Engineer: A tryptophan stands out in one loop of this site, on a SnoaL-like domain-containing protein from Mycobacterium. The binder is a 63-residue miniprotein.

Target: MGRLPVPLPGPVRKAINAVNAGDTRSLLALFTPNTGYVKDWGRKFRGSEAIRSWSNREFIGRHVKLQVATFYLTDEGDTVVIAEVGGFGFKSPCAFTFHVDGELLTNMRTCRY

Starting binder: MIKQLTVRKPDKRIIRFIAEMFYGIIRRMAYRSKRNLSKEEIFEEAEQQAVVVYILIKLAEAQ

Backbone model:
């Protein structure tokens, strides 16, 4: 009973909030300039324009909503978030892996939903 | 203010064991999706699925 809650790292929380708000600009701003990327089933989308195009097609543009169930941290700077991914009619549990560097993300790995 | 529970990082050996059960399924899904994933990439996806399954079971056990 004495455990303190561990908050989500700031950039991860901001990314989830941006997705849930449909705020593409805020999501893109969290990635490291020029080097940040999204990995989606073996495909990397590096840089703001590639990430924007992917997100409009596969992520925010599909109006996904993330309901975080739990998360854990690694010593290597990863945050693994387990979330229900919802939208048009159903929810699917997924893991999202964020690599955090300071207040930015170097990458985000998505799941199939 | 919603409290978010964290969990302990899963034992990597357990996750790897479960991921081996998903490897063939993920490989088949990648083929059907016309994605050319390397063996390493398929295993990474299988591990991510293993994490989801393992954590959801642990959360259910805690209720």
């Amino acid at each position: 009973m004495g455990r303190l809650p561990v908050p989500l790292p700031g950039p991860v929380r901001k990314a989830i909030n941006a997705v849930n708000a449909g705020d593409t600009r805020s999501l893109l701003a969290l990635f490291t300039p020029n080097t940040g990327y999204v990995k989606d089933w073996g495909r990397k989308f590096r840089g703001s324009e590639a990430i924007r195009s992917w997100s409009n097609r596969e992520f925010i543009g599909r109006h996904v909503k993330l309901q975080v169930a739990t998360f854990y941290l690694t010593d290597e700077g990863d945050t693994v978030v387990i979330a229900e991914v919802g939208g048009f009619g159903f929810k699917s549990p997924c893991a999202f892996t964020f690599h955090v560097d300071g207040e930015l993300l170097t990458n985000m790995r998505t799941c199939r939903y | 203010m919603i409290k978010q529970l964290t969990v302990r990082k899963p034992d990597k050996r357990i996750i790897r064991f479960i991921a081996e059960m998903f490897y063939g399924i993920i490989r088949r899904m990648a083929y059907r999706s016309k994605r050319n994933l390397s063996k390493e990439e398929i295993f990474e996806e299988a591990e991510q699925q293993a994490v989801v399954v393992y954590i959801l079971i642990k959360l259910a056990e805690a209720q």

Analyst: That is the target's Trp41. The binder's two helices and their connecting loop surround it, while its N-terminal loop runs along the target strand bearing Phe71. Every structure here is computed, and each effect on binding reflects a prediction model's judgement of the interface, not a measurement.

Engineer: The binder's Thr6 packs on the target's Val6 and Phe71. Does Thr6 to Gln improve recognition?

Analyst: Yes, predicted recognition improves, and this becomes the working design. Gln6 keeps only the Phe71 contact, while the binder's Leu5 gains a backbone hydrogen bond with Phe71. A longer side chain may fit here better than branched threonine.

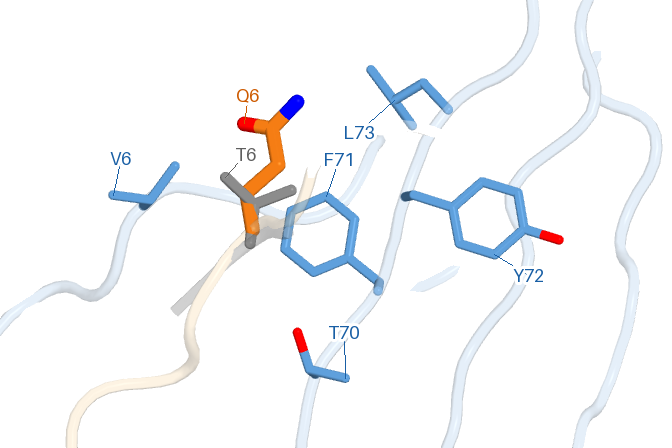
Thr6 to Gln near target Val6 and Phe71, with the old side chain gray, the new orange and target residues blue. These views use one predicted model apiece and draw its polar contacts as dashes; the text counts only contacts that most of the models share.

Engineer: Leu5 makes backbone hydrogen bonds to the target's Thr70 and Phe71. Arg35, in the connecting loop, bonds to Trp41's backbone and packs on Trp41 and the like-charged Arg43. Does Leu5 to Glu with Arg35 to Ile enhance affinity?

Analyst: No, predicted affinity is comparable. Glu5 keeps only the Thr70 bond, and Ile35 simply packs on Trp41. Opposing effects could be cancelling.

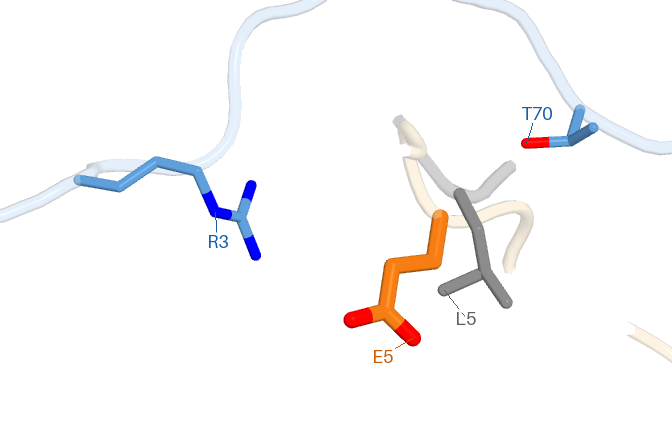
Leu5 to Glu near target Arg3 and Thr70.

Engineer: Gln6 rests on the target's Phe71. How does Gln6 to Met compare?

Analyst: It probably matches the working design. Met6 touches the target's Leu4, Val6, Phe71 and Leu73 and pairs backbones with Leu4, but the Leu5 bond to Phe71 goes. Either long side chain seems acceptable.

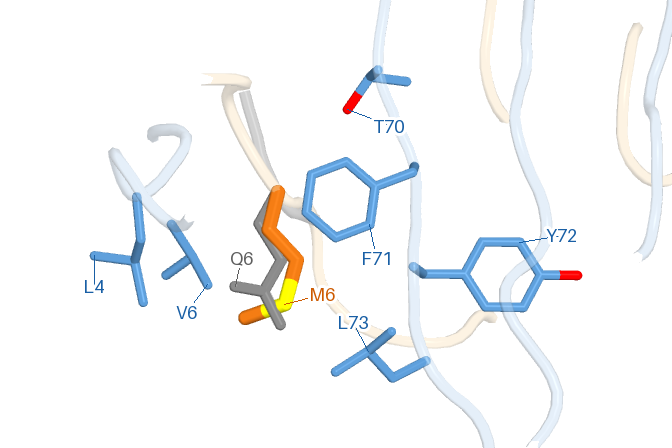
Gln6 to Met among target Leu4, Val6, Phe71 and Leu73.

Engineer: Arg35 lies against the target's Trp41 and Arg43, and the binder's Glu41, in the second helix, grazes the target's Gly42. Any benefit from Arg35 to Tyr with Glu41 to Tyr?

Analyst: None; the pair is a large predicted liability. Tyr35 packs on Trp41, and the binder's Tyr41 contacts the target's Lys39, Trp41 and Gly42. Two rings may crowd this loop, though neither can be blamed alone.

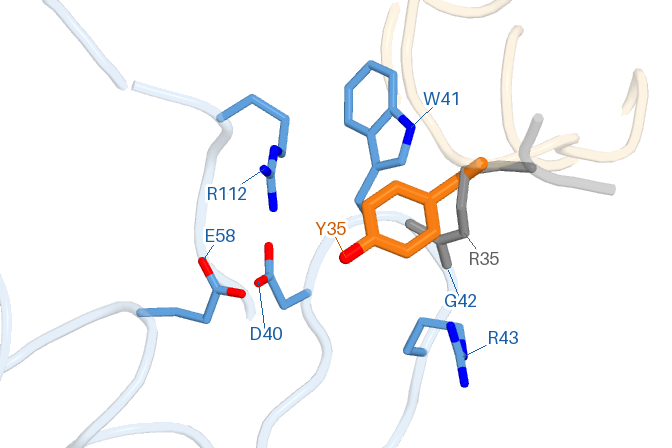
Arg35 to Tyr near target Trp41 and Arg43.

Engineer: Leu5 bonds to the target's Thr70 and Phe71 through its backbone. What is the effect of Leu5 to Glu alone?

Analyst: Unfavourable: predicted binding suffers. The Phe71 bond disappears, but the Met6 mutant loses it harmlessly, so that is an incomplete explanation. The result hints that Ile35 offsets a cost in the earlier pair.

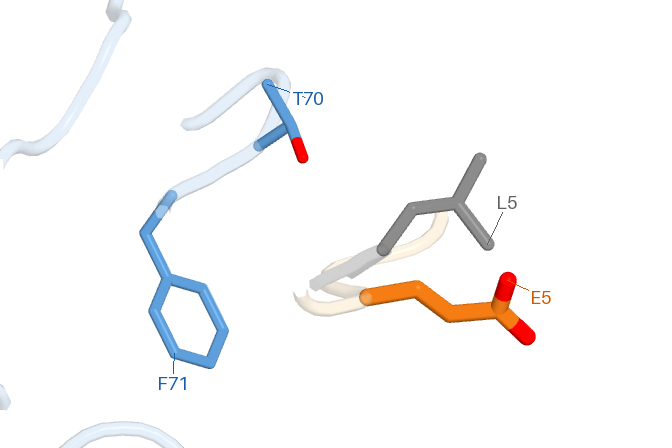
Leu5 to Glu beside target Thr70 and Phe71.

Engineer: Leu37, in the connecting loop, touches the target's Trp41, and Val51, in the second helix, touches its Tyr72. Is Leu37 to Tyr with Val51 to Leu tolerated?

Analyst: No, much predicted affinity is lost. Tyr37 bonds to Trp41's backbone and packs on Trp41 and Gly42, while the binder's Arg35 stops packing on Trp41. Leu51 still meets Tyr72. Extra bulk at either position could be responsible.

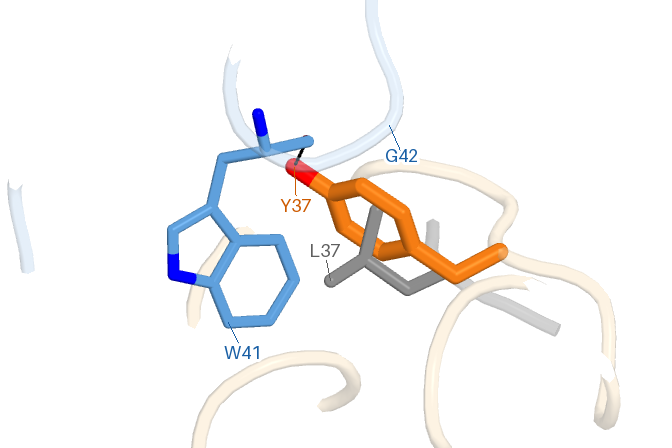
Leu37 to Tyr beside target Trp41 and Gly42.

Engineer: Leu5 holds the target strand by its backbone, and neighbouring Arg8 only brushes the target's Tyr72. Does Leu5 to Phe with Arg8 to Lys improve recognition?

Analyst: No, predicted recognition is unaffected. Phe5 keeps both backbone bonds, and Lys8 preserves the charge while staying at the margin, so little changes.

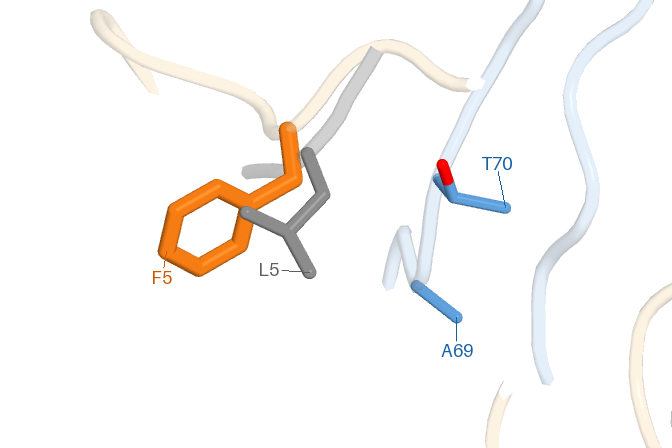
Leu5 to Phe near target Ala69 and Thr70.

Engineer: Pro10 packs on the target's Tyr72, and Val52, in the second helix, on its Pro93, Cys94 and Ala95. Does Pro10 to Ile with Val52 to Ser enhance affinity?

Analyst: No, predicted affinity is greatly diminished, and the model cannot place the binder reliably. Losing proline's rigidity or putting polar serine on a nonpolar patch could each explain it.

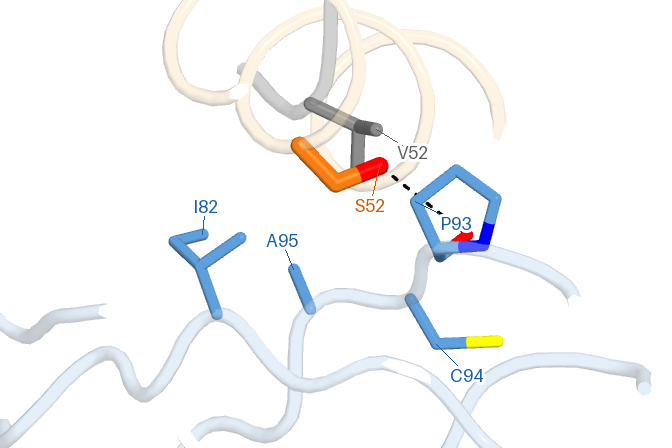
Val52 to Ser near target Pro93, Cys94 and Ala95.

Engineer: Pro10 sits on the target's Tyr72. Gln48, in the second helix, hydrogen-bonds to the target's Arg109 and the backbones of Ala95 and Thr110. How does Pro10 to Trp with Gln48 to Met compare?

Analyst: It probably underperforms by a wide margin. Trp10 still touches Tyr72, but Met48 merely packs on Val80 and Ala95. The binder shifts, losing contacts with Thr70 and Phe71. Methionine cannot replace the amide's hydrogen bonds, a plausible cause, although losing proline may matter too.

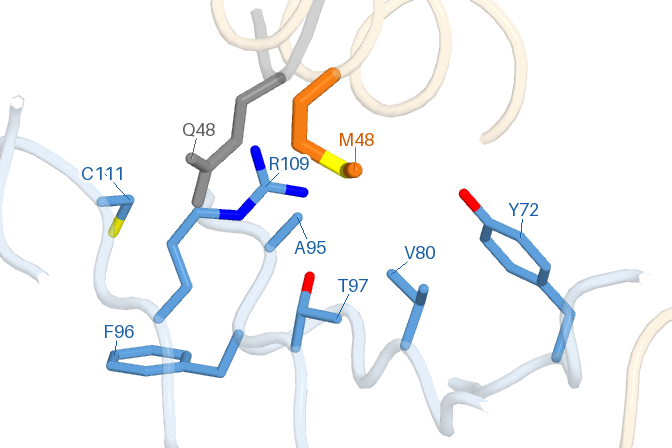
Gln48 to Met near target Val80, Ala95 and Arg109.

Engineer: Arg8 hardly reaches the target's Tyr72. Any benefit from Arg8 to Leu?

Analyst: None; it is a predicted liability. Leu8 is just as peripheral, so the contacts don't explain this. Perhaps the position prefers a charged, water-friendly side chain.

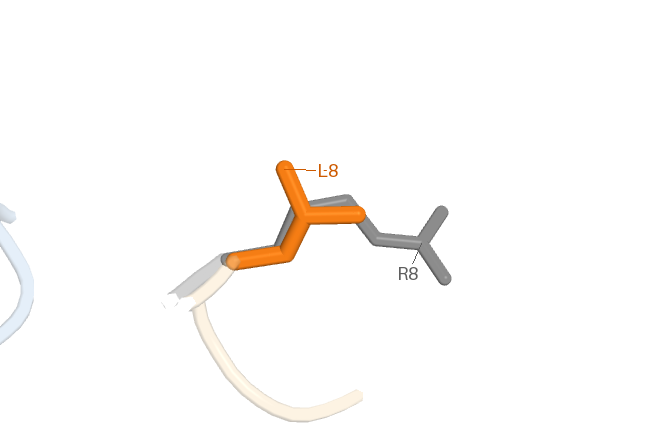
Arg8 to Leu, with no target residue close enough to draw.

Engineer: Leu5 has its backbone bonds to the target's Thr70 and Phe71. What is the effect of Leu5 to Phe alone?

Analyst: Neutral: predicted binding is unaltered. Both bonds persist, and the ring finds no new packing, suggesting this position works mainly through its backbone.

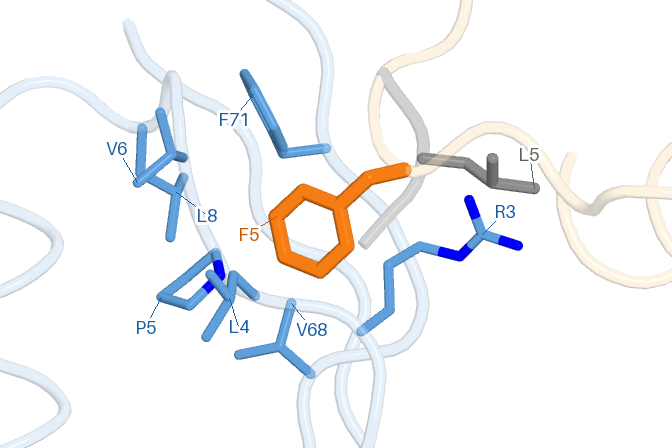
Leu5 to Phe near target Val6 and Phe71.

Engineer: Gln4, in the N-terminal loop, has no consistent target contact in the working design. Is Gln4 to Ser tolerated?

Analyst: Yes, with predicted affinity unchanged. Ser4 pairs backbones with the target's Val6 and touches Phe71, but probably buries too little surface to help.

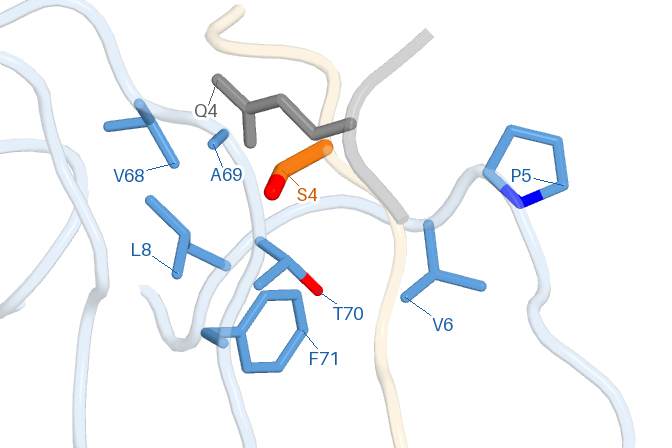
Gln4 to Ser near target Val6 and Phe71.

Engineer: The binder's Lys3 lies near the target's Arg3, both positive. Does Lys3 to Val improve recognition?

Analyst: No, predicted recognition is unaffected. Val3 removes the like-charge pairing but makes no lasting contact. Any repulsion there is probably weak.

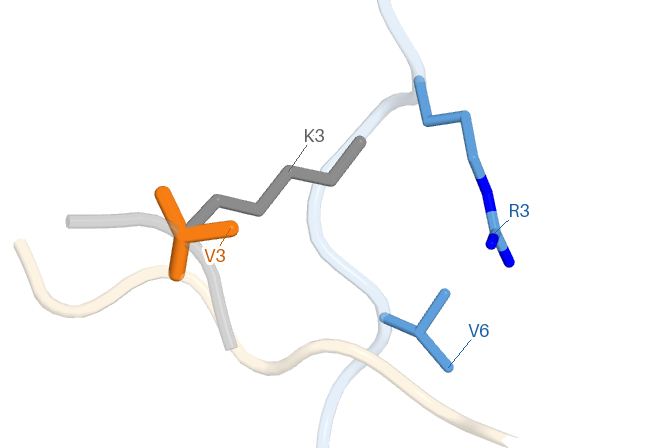
Lys3 to Val near target Arg3 and Val6.

Engineer: Leu5 bonds to the target's Thr70 and Phe71, and Arg35 to its Trp41 backbone. Does Leu5 to Pro with Arg35 to Lys enhance affinity?

Analyst: No, predicted affinity is diminished. Pro5 keeps both bonds, while Lys35 loses its hydrogen bond and stays near the target's positive Arg43. Either proline's constrained backbone or that uncompensated charge might be the cost.

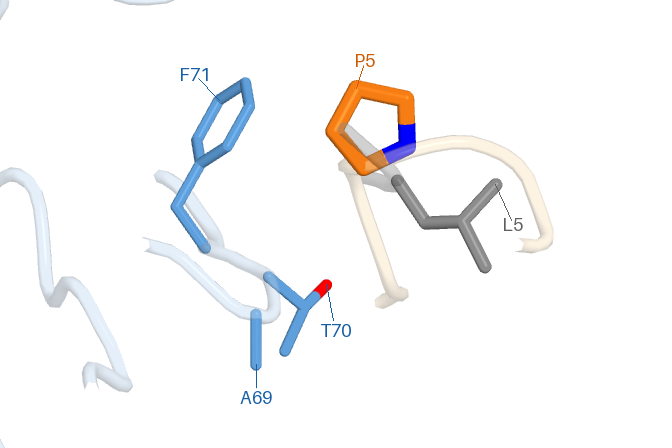
Leu5 to Pro beside target Thr70 and Phe71.

Engineer: Met29, in the first helix, packs on the target's Trp41, and Arg35 contacts Trp41 and Arg43. How does Met29 to Arg with Arg35 to Ile compare?

Analyst: It probably outperforms the working design, and replaces it. Arg29 keeps the Trp41 packing and bonds to the backbone of the target's Arg112. Ile35 touches Trp41 without bringing charge near Arg43. The binder's Ala30 and Glu45 also gain contacts with Trp41. The ring seems better enclosed, though the credit can't be divided.

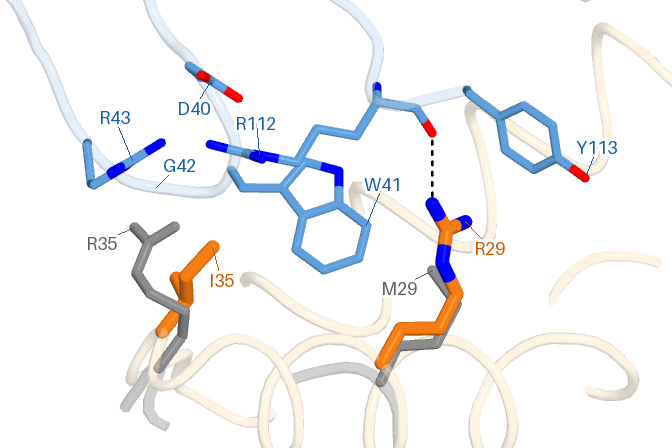
Met29 to Arg and Arg35 to Ile around target Trp41, Arg43 and Arg112.

Engineer: In this working design, Leu5 pairs backbones with the target's Phe71. Any benefit from Leu5 to Phe here?

Analyst: No predicted benefit, no harm. Phe5 bonds to the target's Thr70 instead, apparently an even trade.

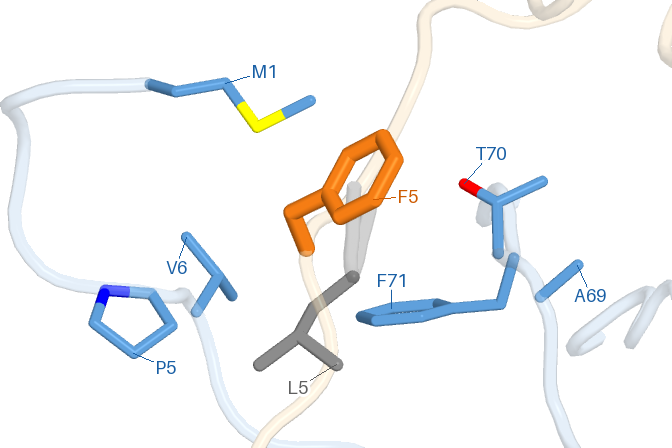
Leu5 to Phe near target Thr70 and Phe71.

Engineer: Starting from that same Phe71 pairing, what is the effect of Leu5 to Lys?

Analyst: Neutral: predicted binding is unaltered. Lys5 makes backbone bonds to both Thr70 and Phe71. The position evidently needn't be hydrophobic, and accepts lysine more readily than glutamate.

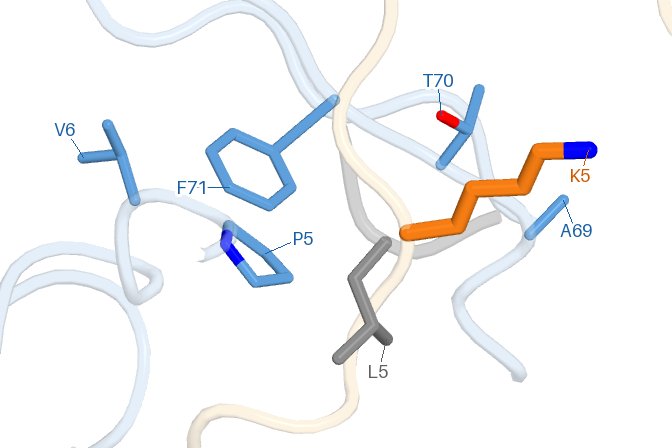
Leu5 to Lys near target Thr70 and Phe71.

Engineer: Arg29 contacts the target's Trp41 and Arg112. Glu45, in the second helix, hydrogen-bonds to Trp41 and forms a salt bridge with the target's Arg109. Is Arg29 to Glu with Glu45 to Gln tolerated?

Analyst: No, predicted affinity is lost. Both still pack on Trp41, but those polar links vanish, as does the binder's Glu44 bond to Arg109. Packing alone seems insufficient, though either mutation could dominate.

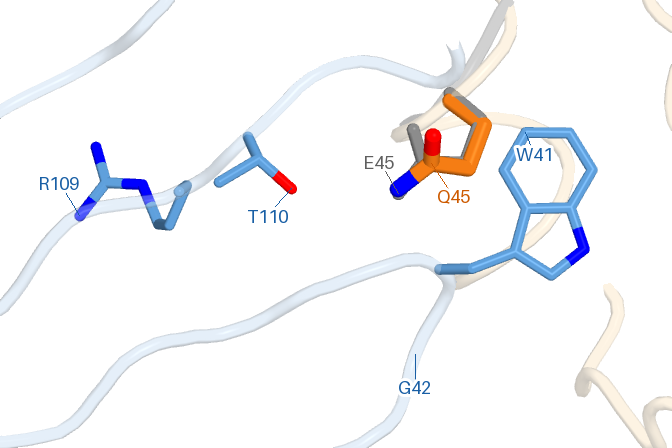
Glu45 to Gln near target Trp41 and Arg109.

Engineer: Gln4 still lacks a stable partner on the target. Does Gln4 to Tyr improve recognition?

Analyst: Yes, predicted recognition improves, and this becomes the working design. Tyr4 pairs backbones with the target's Val6 and packs on its Leu8, Val68 and Phe71. The binder's Met1 and Lys3 also settle onto the target's Pro7. Serine makes the same backbone bond without a gain, so the ring's reach across the nonpolar patch is the likely difference.

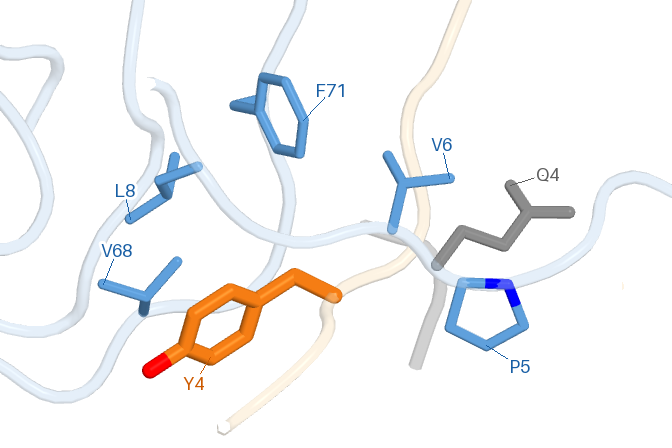
Gln4 to Tyr near target Val6, Leu8, Val68 and Phe71, with the old binder laid onto the new pose.

Engineer: Which design is best overall?

Analyst: That one, carrying Gln4 to Tyr, Thr6 to Gln, Met29 to Arg and Arg35 to Ile. Its interface is confidently modelled, and it is predicted to bind far better than the start.

Final binder: MIKYLQVRKPDKRIIRFIAEMFYGIIRRRAYRSKINLSKEEIFEEAEQQAVVVYILIKLAEAQ

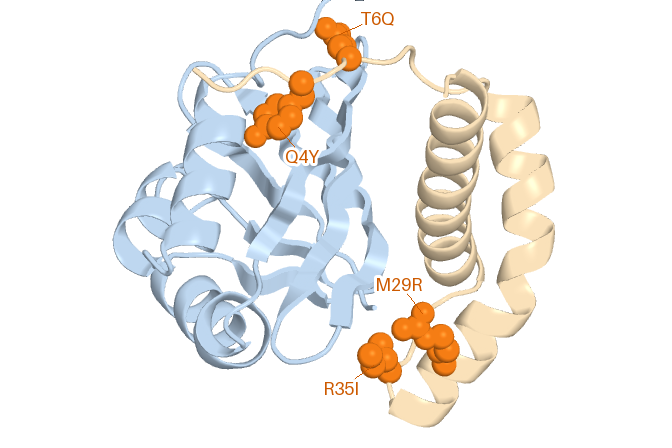
The final complex, target pale blue and binder pale orange, with side chains that differ from the start as orange spheres.

Engineer: What does this target want from a binder?

Analyst: The predictions favor an N-terminal loop whose backbone pairs with the target's Phe71 strand, with tyrosine at binder position 4 and glutamine or methionine at 6. Position 5 accepts leucine, phenylalanine or lysine.

Around the target's Trp41, they favor Arg29 with Ile35, supported by the binder's Ile26, Ala30 and Leu37. The binder's Glu44 and Glu45 complement the target's Lys39 and Arg109, while Gln48 supplies hydrogen bonds. The binder's nonpolar Pro10, Val51, Val52, Ile55 and Leu56 cover the surface formed by the target's Tyr72, Ile82 and Pro93 to Ala95.

They argue against glutamate at 5 and leucine at 8. Less certainly, because these mutations come in pairs, they disfavor tyrosines crowding the Trp41 loop, replacing Pro10, a polar residue at 52, and giving up the polar links at 29, 45 and 48.